# Fitting a nanobody to the strand surface of a deazaflavin-dependent nitroreductase

A protein surface built mainly from β-strands poses a mixed chemical problem. Hydrocarbon side chains lie among hydroxyls, amides and charges, so a binder must cover the former while compensating the latter for any water it displaces. The site considered here is such a surface, on a deazaflavin-dependent nitroreductase from Mycobacteroides, and the binder is a nanobody of 116 residues. All structures and effects on binding described below are computed predictions, not laboratory measurements.

Target sequence: MPRGVGVLTTIGRKSGSPRVTYVKAVRDGDRAYLAAITGRHTLWVKNIQANPQVSLRLTDGTYSGAARPIAPGDPVYDAARERFCGVIHPFDYVENMFHRKGLPSRRKIIELHRAWFEGGAPLVVELDTRA

Starting nanobody: EVQLQASGGGLVQAGGSLRLSCAASRSISTLLDMGWYRQAPGKQRELVASINIDGDTLYPDSVKGRFAISRDNAENTVYLQMNSLKPEDTAVYYCNTISTGFKKFWGQGTQVTVSS

Backbone model:
């Protein structure tokens, strides 16, 4: 699993069964930031709206947590956007080549992540990092 | 409520192998994630291996290629096969799980000591 990619598990709102999805996830202390590129009608976003409890596998382990959508005006929104856009992993350079002509760059990656965050459905996960 | 019992630790020479077991009090086929972590004196607990409900595994670079996590639904047990052991692998090893209720449960640790 590449760095900067998380494995999100939600509960299917119709099925009641676990649903595993790979997501761009950026860790910030006891929080992680996600964005659904295709917006709030994405199935795993709908699952979170019905049941905010999730698990999120990151490179250092799997955490339980509570997820919620965020929007401009939310106290965490600006910090989440800056963190989501500014944290860059080597895989982001490879991924960027599939989205923009020419050599990848930090600027192009930040622009892509900002487009995903602002144009999609951003979310925050409050991770349970206690014992 | 999930109770976990880790076992299989011991003393082994460098280059040797050990297999750790983590027996669960309920069916492991219903657990969202199971993992092995270790903690050496004076260090933070760190991930060693995890396996999710789909069977996808994750290893940090420090053990990749040497350690393998697996599960046996019939025995209700998750294993950690540790090969090519090094003195820096010396630690207390813990297993954990995340249940479908999104609650985290830990087992008691088992000591692994790798002598040079």
């Amino acid at each position: 699993m590449p760095r900067g990619v998380g494995v999100l598990t939600t509960i299917g709102r119709k099925s009641g069964s676990p649903r595993v999805t790979y997501v761009k996830a950026v860790r910030d202390g006891d929080r992680a930031y996600l964005a659904a590129i295709t917006g709030r009608h994405t199935l795993w976003v709908k699952n979170i709206q019905a049941n905010p409890q999730v698990s999120l596998r990151l490179t250092d382990g799997t955490y339980s947590g509570a997820a919620r959508p965020i929007a401009p005006g939310d106290p965490v929104y600006d910090a989440a956007r800056e963190r989501f856009c500014g944290v860059i992993h080597p895989f982001d350079y490879v991924e960027n080549m599939f989205h923009r002509k020419g050599l990848p760059s930090r600027r192009k990656i930040i622009e892509l992540h900002r487009a995903w965050f602002e144009g999609g459905a951003p979310l925050v996960v409050e991770l349970d990092t206690r014992a | 409520e999930v109770q976990l019992q880790a076992s299989g630790g011991g003393l082994v020479q460098a280059g040797g192998s050990l297999r750790l077991s983590c027996a669960a009090s309920r069916s492991i086929s219903t657990l969202l994630d199971m993992g092995w972590y270790r903690q050496a004196p004076g260090k933070q607990r760190e991930l060693v291996a995890s396996i999710n409900i789909d069977g996808d595994t994750l290893y940090p670079d420090s053990v990749k290629g040497r350690f393998a996590i697996s599960r046996d639904n019939a025995e209700n047990t998750v294993y950690l096969q540790m090969n090519s052991l090094k003195p820096e692998d010396t630690a207390v090893y813990y297993c954990n799980t995340i249940s479908t209720g999104f609650k985290k449960f830990w087992g008691q640790g088992t000591q692994v000591t790798v002598s040079s």

Residues are numbered sequentially along each chain, not by an antibody convention. In the starting model, all three of the nanobody's binding loops (CDR1, CDR2 and CDR3) meet the target, as does part of its framework. Each variant makes one swap in the best design so far and is compared with that design.

## Ile98Leu

The nanobody's Ile98, in CDR3, lies against Ser55, Thr62, Tyr63 and Ser64 of the target, and the first variant replaces it with leucine. The variant ranks lower, and the model cannot place it on the target with confidence. Leucine has the same size and hydrophobicity as isoleucine but branches farther from the backbone, which suggests that shape matters at this position.

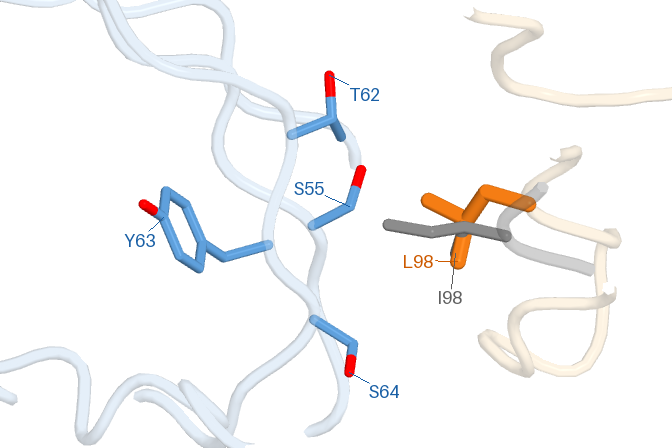
Ile98Leu is shown with target residues Ser55, Thr62, Tyr63 and Ser64, with the old side chain in gray, the new one in orange and the target's residues in blue. These views use one predicted model apiece and draw its polar contacts as dashes; only those that persist from model to model count as bonds in the text.

## Ile51Val

In CDR2, Ile51 only grazes the target's Arg57. Shortening it to valine leaves predicted binding essentially unchanged. Val51 makes the same marginal contact, so the missing carbon probably contributes little to the interface. The design keeps isoleucine.

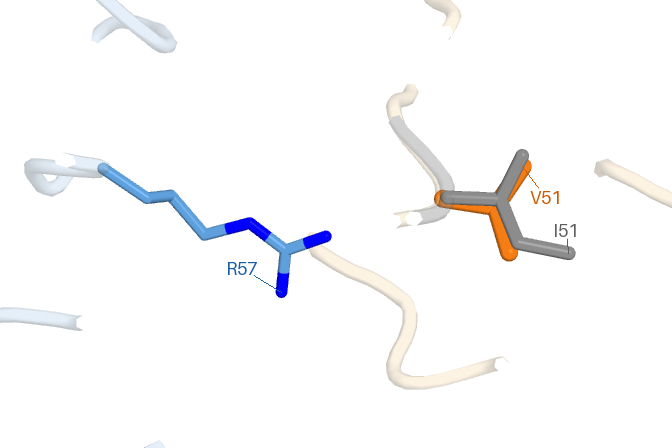
Ile51Val is shown beside the target's Arg57.

## Phe102Asp

Phe102 of CDR3 rests on the target's Ile11, Gln53, Val54 and Ser55, while its backbone forms a hydrogen bond with Ser64. With aspartate in its place, predicted binding is reduced, and no reliable binding geometry emerges. A small carboxylate would cover little of this uncharged patch and would be costly to strip of water.

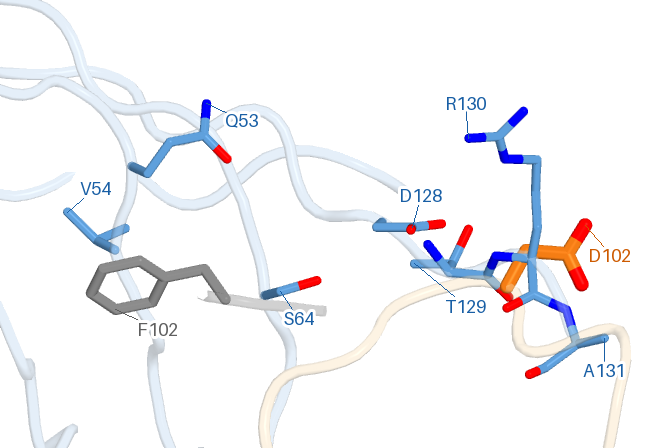
Phe102Asp is laid onto the earlier design's pose, near target residues Gln53, Val54, Ser64 and Asp128 through Ala131.

## Ser50Tyr

The small Ser50 of CDR2 just reaches Arg57 and Thr62 of the target. The variant carrying tyrosine here ranks lower, and its placement is uncertain. One plausible reading is that the space beside these two polar residues cannot accommodate an aromatic ring.

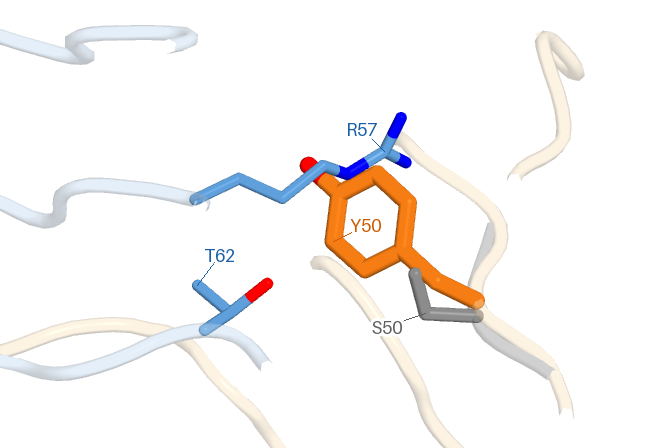
Ser50Tyr is superimposed on the earlier design's pose, with the target's Arg57 and Thr62.

## Phe102Thr

This swap replaces the CDR3 phenylalanine, which covers the target's Ile11 and Gln53 through Ser55, with threonine. Predicted binding is reduced, again without a dependable model of the complex. Threonine is neutral, so charge alone is unlikely to explain the aspartate result. Both replacements remove the ring's broad packing surface.

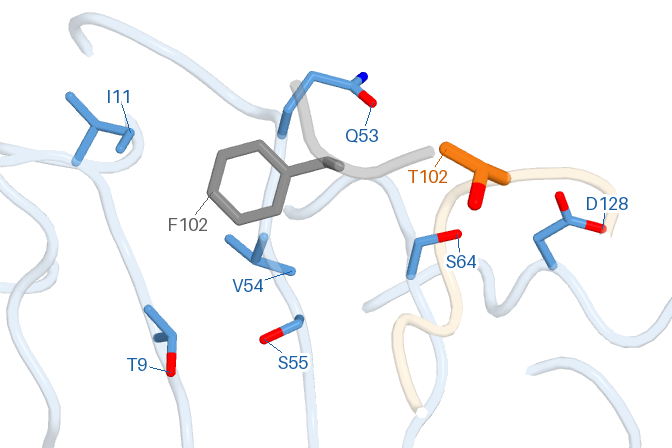
Phe102Thr is laid onto the earlier design's pose among target residues including Ile11, Gln53, Val54 and Ser55.

## Asp33Tyr

Asp33 of CDR1 forms a salt bridge with the target's Arg57, and it both touches and hydrogen-bonds to Thr62. Substituting tyrosine gives a variant that ranks lower and has no well-defined position on the target. The swap removes a negative charge and adds bulk at once, and either could be responsible.

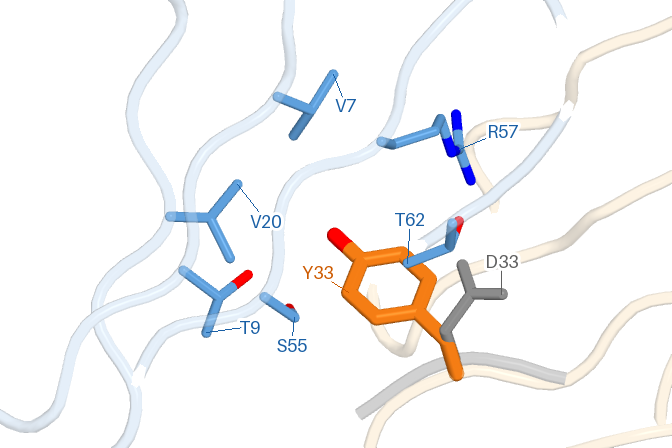
Asp33Tyr is superimposed on the earlier design's pose, with target residues including Val7, Ser55, Arg57 and Thr62.

## Asp33Asn

Asparagine is a much closer match for the same aspartate, the partner of the target's Arg57 and Thr62. Predicted binding is nevertheless reduced, and the complex is not modelled with confidence. The amide retains nearly the same shape and can still form hydrogen bonds, but it cannot form a salt bridge. Lost charge is therefore the simplest explanation for both results at position 33.

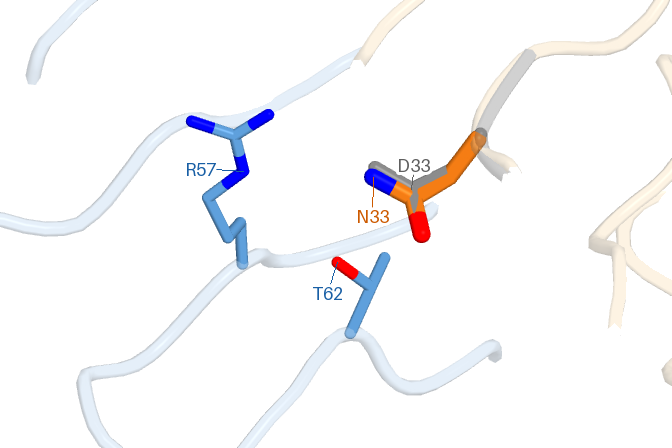
Asp33Asn is laid onto the earlier design's pose next to the target's Arg57 and Thr62.

## Phe102Trp

Tryptophan offers a larger aromatic surface in place of Phe102, over the target patch around Ile11 and Val54. This variant ranks lower, with no trustworthy placement. Aromatic character alone does not appear to suffice: the fused rings may be too wide for a site that suits a phenyl group.

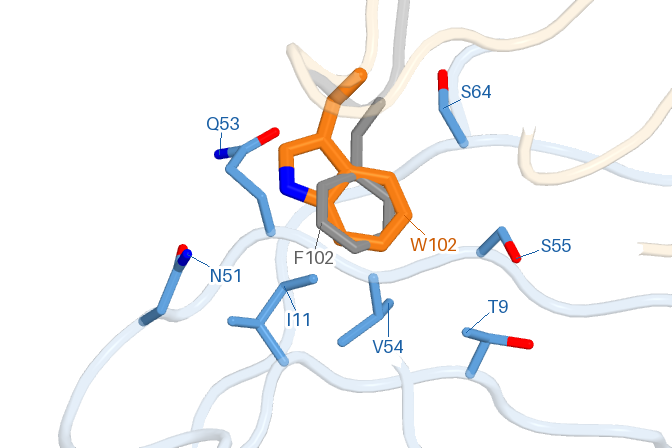
Phe102Trp is shown with target residues including Ile11, Gln53, Val54, Ser55 and Ser64.

## Thr100Arg

Thr100, also in CDR3, makes only glancing contact with the target's Ile11. When it becomes arginine, predicted binding is improved, and the variant becomes the best design so far. Arg100 lies against the target's Pro18. No salt bridge appears for it, so the benefit may come from reach, since a long side chain can cover a proline ring while leaving its charged tip in water.

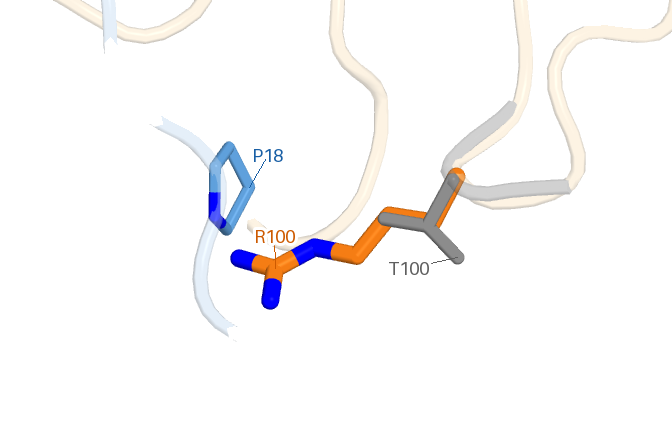
Thr100Arg is shown with the target's Pro18.

## Phe102Trp with Arg100 present

The tryptophan swap is now made in the design carrying Arg100, where Phe102 still covers the target's Ile11, Gln53, Val54 and Ser55. The variant ranks far lower, and the model again finds no convincing arrangement. The nearby arginine does not rescue it, which is consistent with a size limit at position 102.

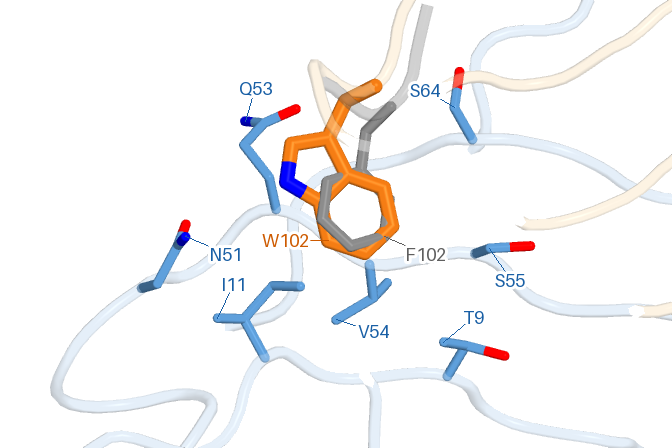
Phe102Trp is shown with target residues including Thr9, Ile11, Gln53, Val54 and Ser55.

## Asp54Thr

In the best design so far, Asp54 of CDR2 only brushes the target's Val20. A swap to threonine ranks higher and is carried forward with Arg100. Thr54 packs against Val20, and the neighbouring Ile53 of the nanobody gains contact with the target's Pro18. A neutral side chain with a methyl group is a more natural partner for valine than a carboxylate, and it may let the loop settle closer to this nonpolar patch.

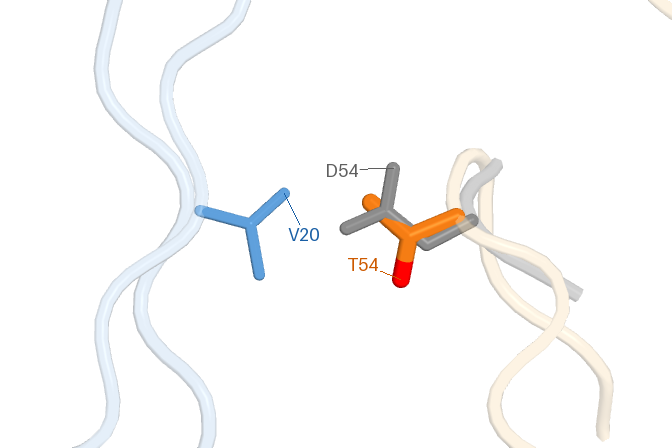
Asp54Thr is shown beside the target's Val20.

## Ser50Asp

Ser50, still at the fringe of the target's Arg57 and Thr62, is next replaced with aspartate. Predicted binding is improved, so Asp50 joins Thr54 and Arg100 in the best design so far. The new carboxylate forms a salt bridge with Arg57 and a hydrogen bond with Thr62, and the nanobody's Ile53 now also reaches the target's Val20. Arginine can engage several acceptors at once, and a short acid probably exploits that capacity without the bulk of the earlier tyrosine.

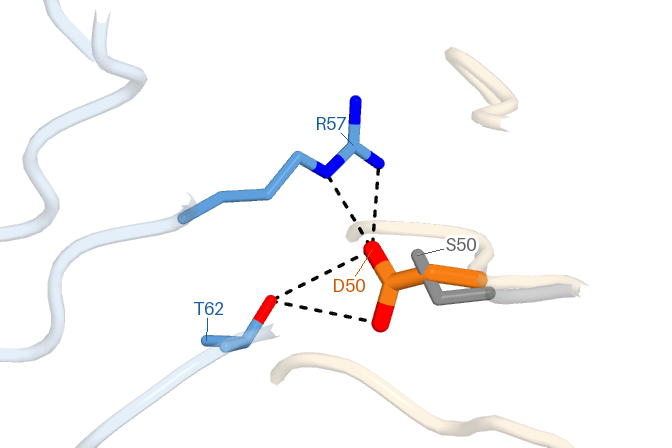
Ser50Asp is shown with the target's Arg57 and Thr62.

## Asp56Ser

At this stage Asp56 of CDR2 hydrogen-bonds to the target's Tyr22 and engages Arg57 through both a salt bridge and a backbone hydrogen bond. With serine here, predicted binding is about unchanged, and aspartate is retained. Ser56 gives up the Tyr22 bond and the salt bridge, but keeps the backbone bond and adds a hydrogen bond of its own to Arg57. Charge seems dispensable here, perhaps because the nanobody's Asp33 and Asp50 already pair with that arginine.

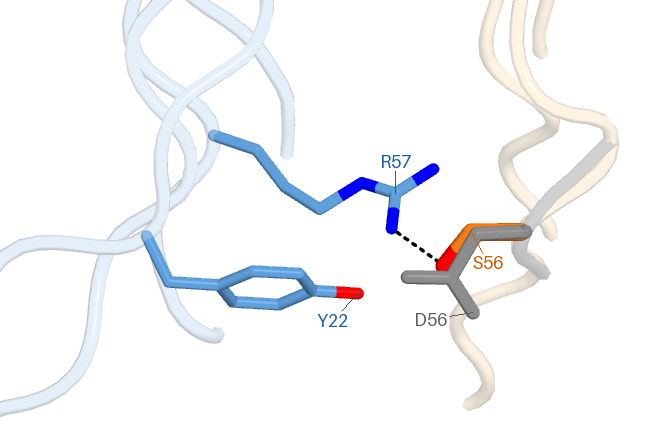
Asp56Ser is shown with the target's Tyr22 and Arg57.

## Asp56Tyr

The same aspartate, bonded to the target's Tyr22 and Arg57, is now exchanged for tyrosine. Predicted binding is greatly reduced. Tyr56 leans on Tyr22 and keeps the backbone bond to Arg57, but its side chain bonds to neither. Elsewhere, the nanobody's framework Tyr37 loses its hydrogen bond to the backbone of the target's Thr62. Since serine is tolerated, the likely cause is not lost charge but a bulky ring that shifts the nanobody on the surface.

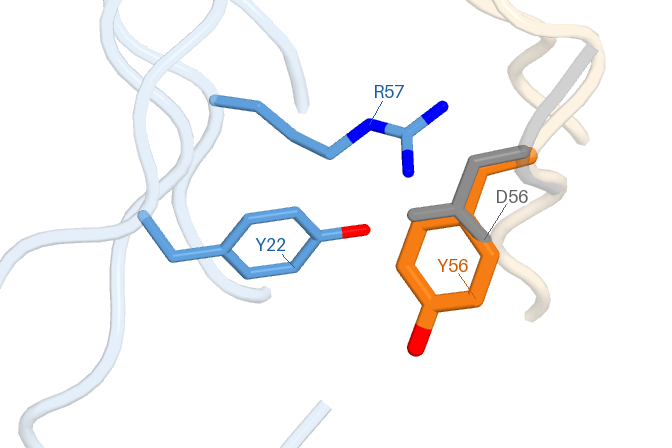
Asp56Tyr is shown with the target's Tyr22 and Arg57.

## Asn52Arg

Asn52 of CDR2 now sits in light contact with the target's Val7, Val20 and Arg57. The arginine variant ranks far lower and cannot be positioned reliably. A long cation here would probably crowd the interface, repel the target's Arg57 or compete for the nanobody's aspartates. A residue that makes little contact is not necessarily free to change.

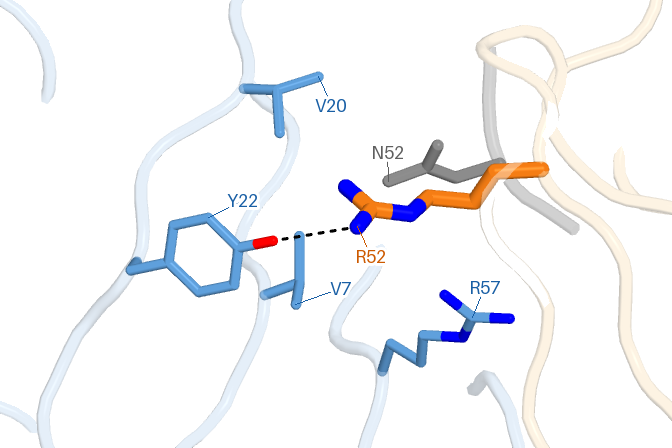
Asn52Arg is shown among the target's Val7, Val20, Tyr22 and Arg57.

## Asp50Leu

Leucine takes the place of Asp50, which has a salt bridge to the target's Arg57 and a hydrogen bond to Thr62. Predicted binding is sharply reduced, and no credible complex is obtained. Leucine branches like aspartate but can make neither interaction, and it may bury polar groups without a partner. Together with the serine and tyrosine results, this points to a preference for a compact polar residue, ideally an acid.

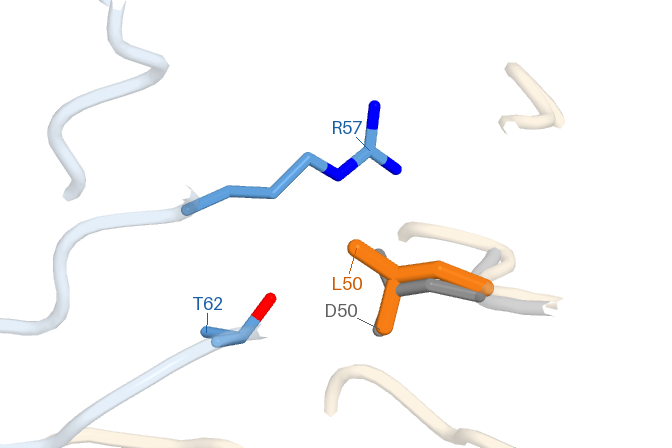
Asp50Leu is laid onto the earlier design's pose beside the target's Arg57 and Thr62.

## Leu32Tyr

Leu32 of CDR1 nestles against the target's Thr9 and Pro18. With tyrosine substituted, the variant ranks lower. Tyr32 keeps Pro18 but trades Thr9 for Ile11. The nanobody's Asp33 and Asp56 also lose their salt bridges to the target's Arg57, and its Arg100 loses contact with Pro18. The larger ring appears to find a local fit at the expense of interactions elsewhere.

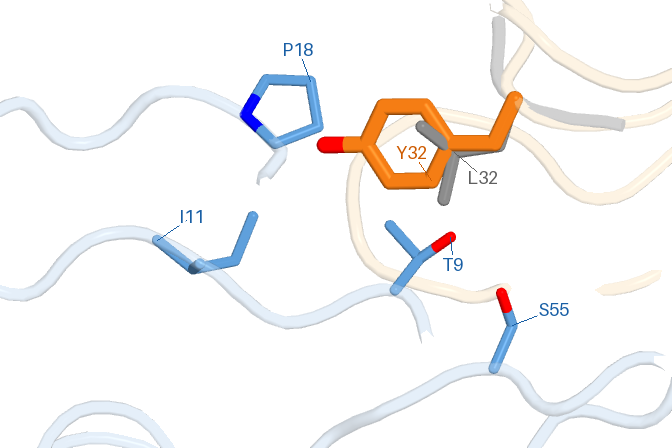
Leu32Tyr is shown with the target's Thr9, Ile11, Pro18 and Ser55.

## The resulting design

The best design overall combines Thr100Arg, Asp54Thr and Ser50Asp. It ranks far higher than the starting nanobody, and its interface is predicted with confidence.

Final nanobody: EVQLQASGGGLVQAGGSLRLSCAASRSISTLLDMGWYRQAPGKQRELVADINITGDTLYPDSVKGRFAISRDNAENTVYLQMNSLKPEDTAVYYCNTISRGFKKFWGQGTQVTVSS

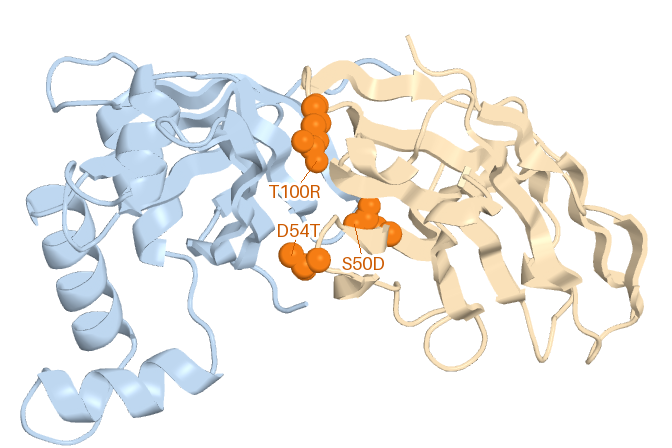
The whole final complex is shown with the target in pale blue, the nanobody in pale orange and the side chains that differ from the start as orange spheres.

## What the target asks of a binder

The predictions favor short acids around the target's Arg57 and Thr62, supplied by nanobody positions 33 and 50. Position 56 also meets Arg57, but serine serves about as well as aspartate there.

Around this polar centre, the predictions favor closely fitted packing. Phenylalanine at nanobody position 102 suits the target's Ile11 and Gln53 through Ser55, and isoleucine at 98 suits its Ser55, Thr62 and Tyr63. The target's Pro18 and Val20 are covered by the nanobody's Leu32, Ile53, Thr54 and Arg100, with a neutral methyl-bearing residue preferred to an acid at 54 and a long side chain preferred at 100. The nanobody's Tyr37, Leu47, Leu58 and Lys104 complete the modelled interface, although no swap tests their importance.

The changes to avoid, according to the predictions, are removing the charge at 33, placing leucine at 50 or arginine at 52, introducing tyrosine at 32, 33, 50 or 56, and altering the size or shape of the side chains at 98 and 102.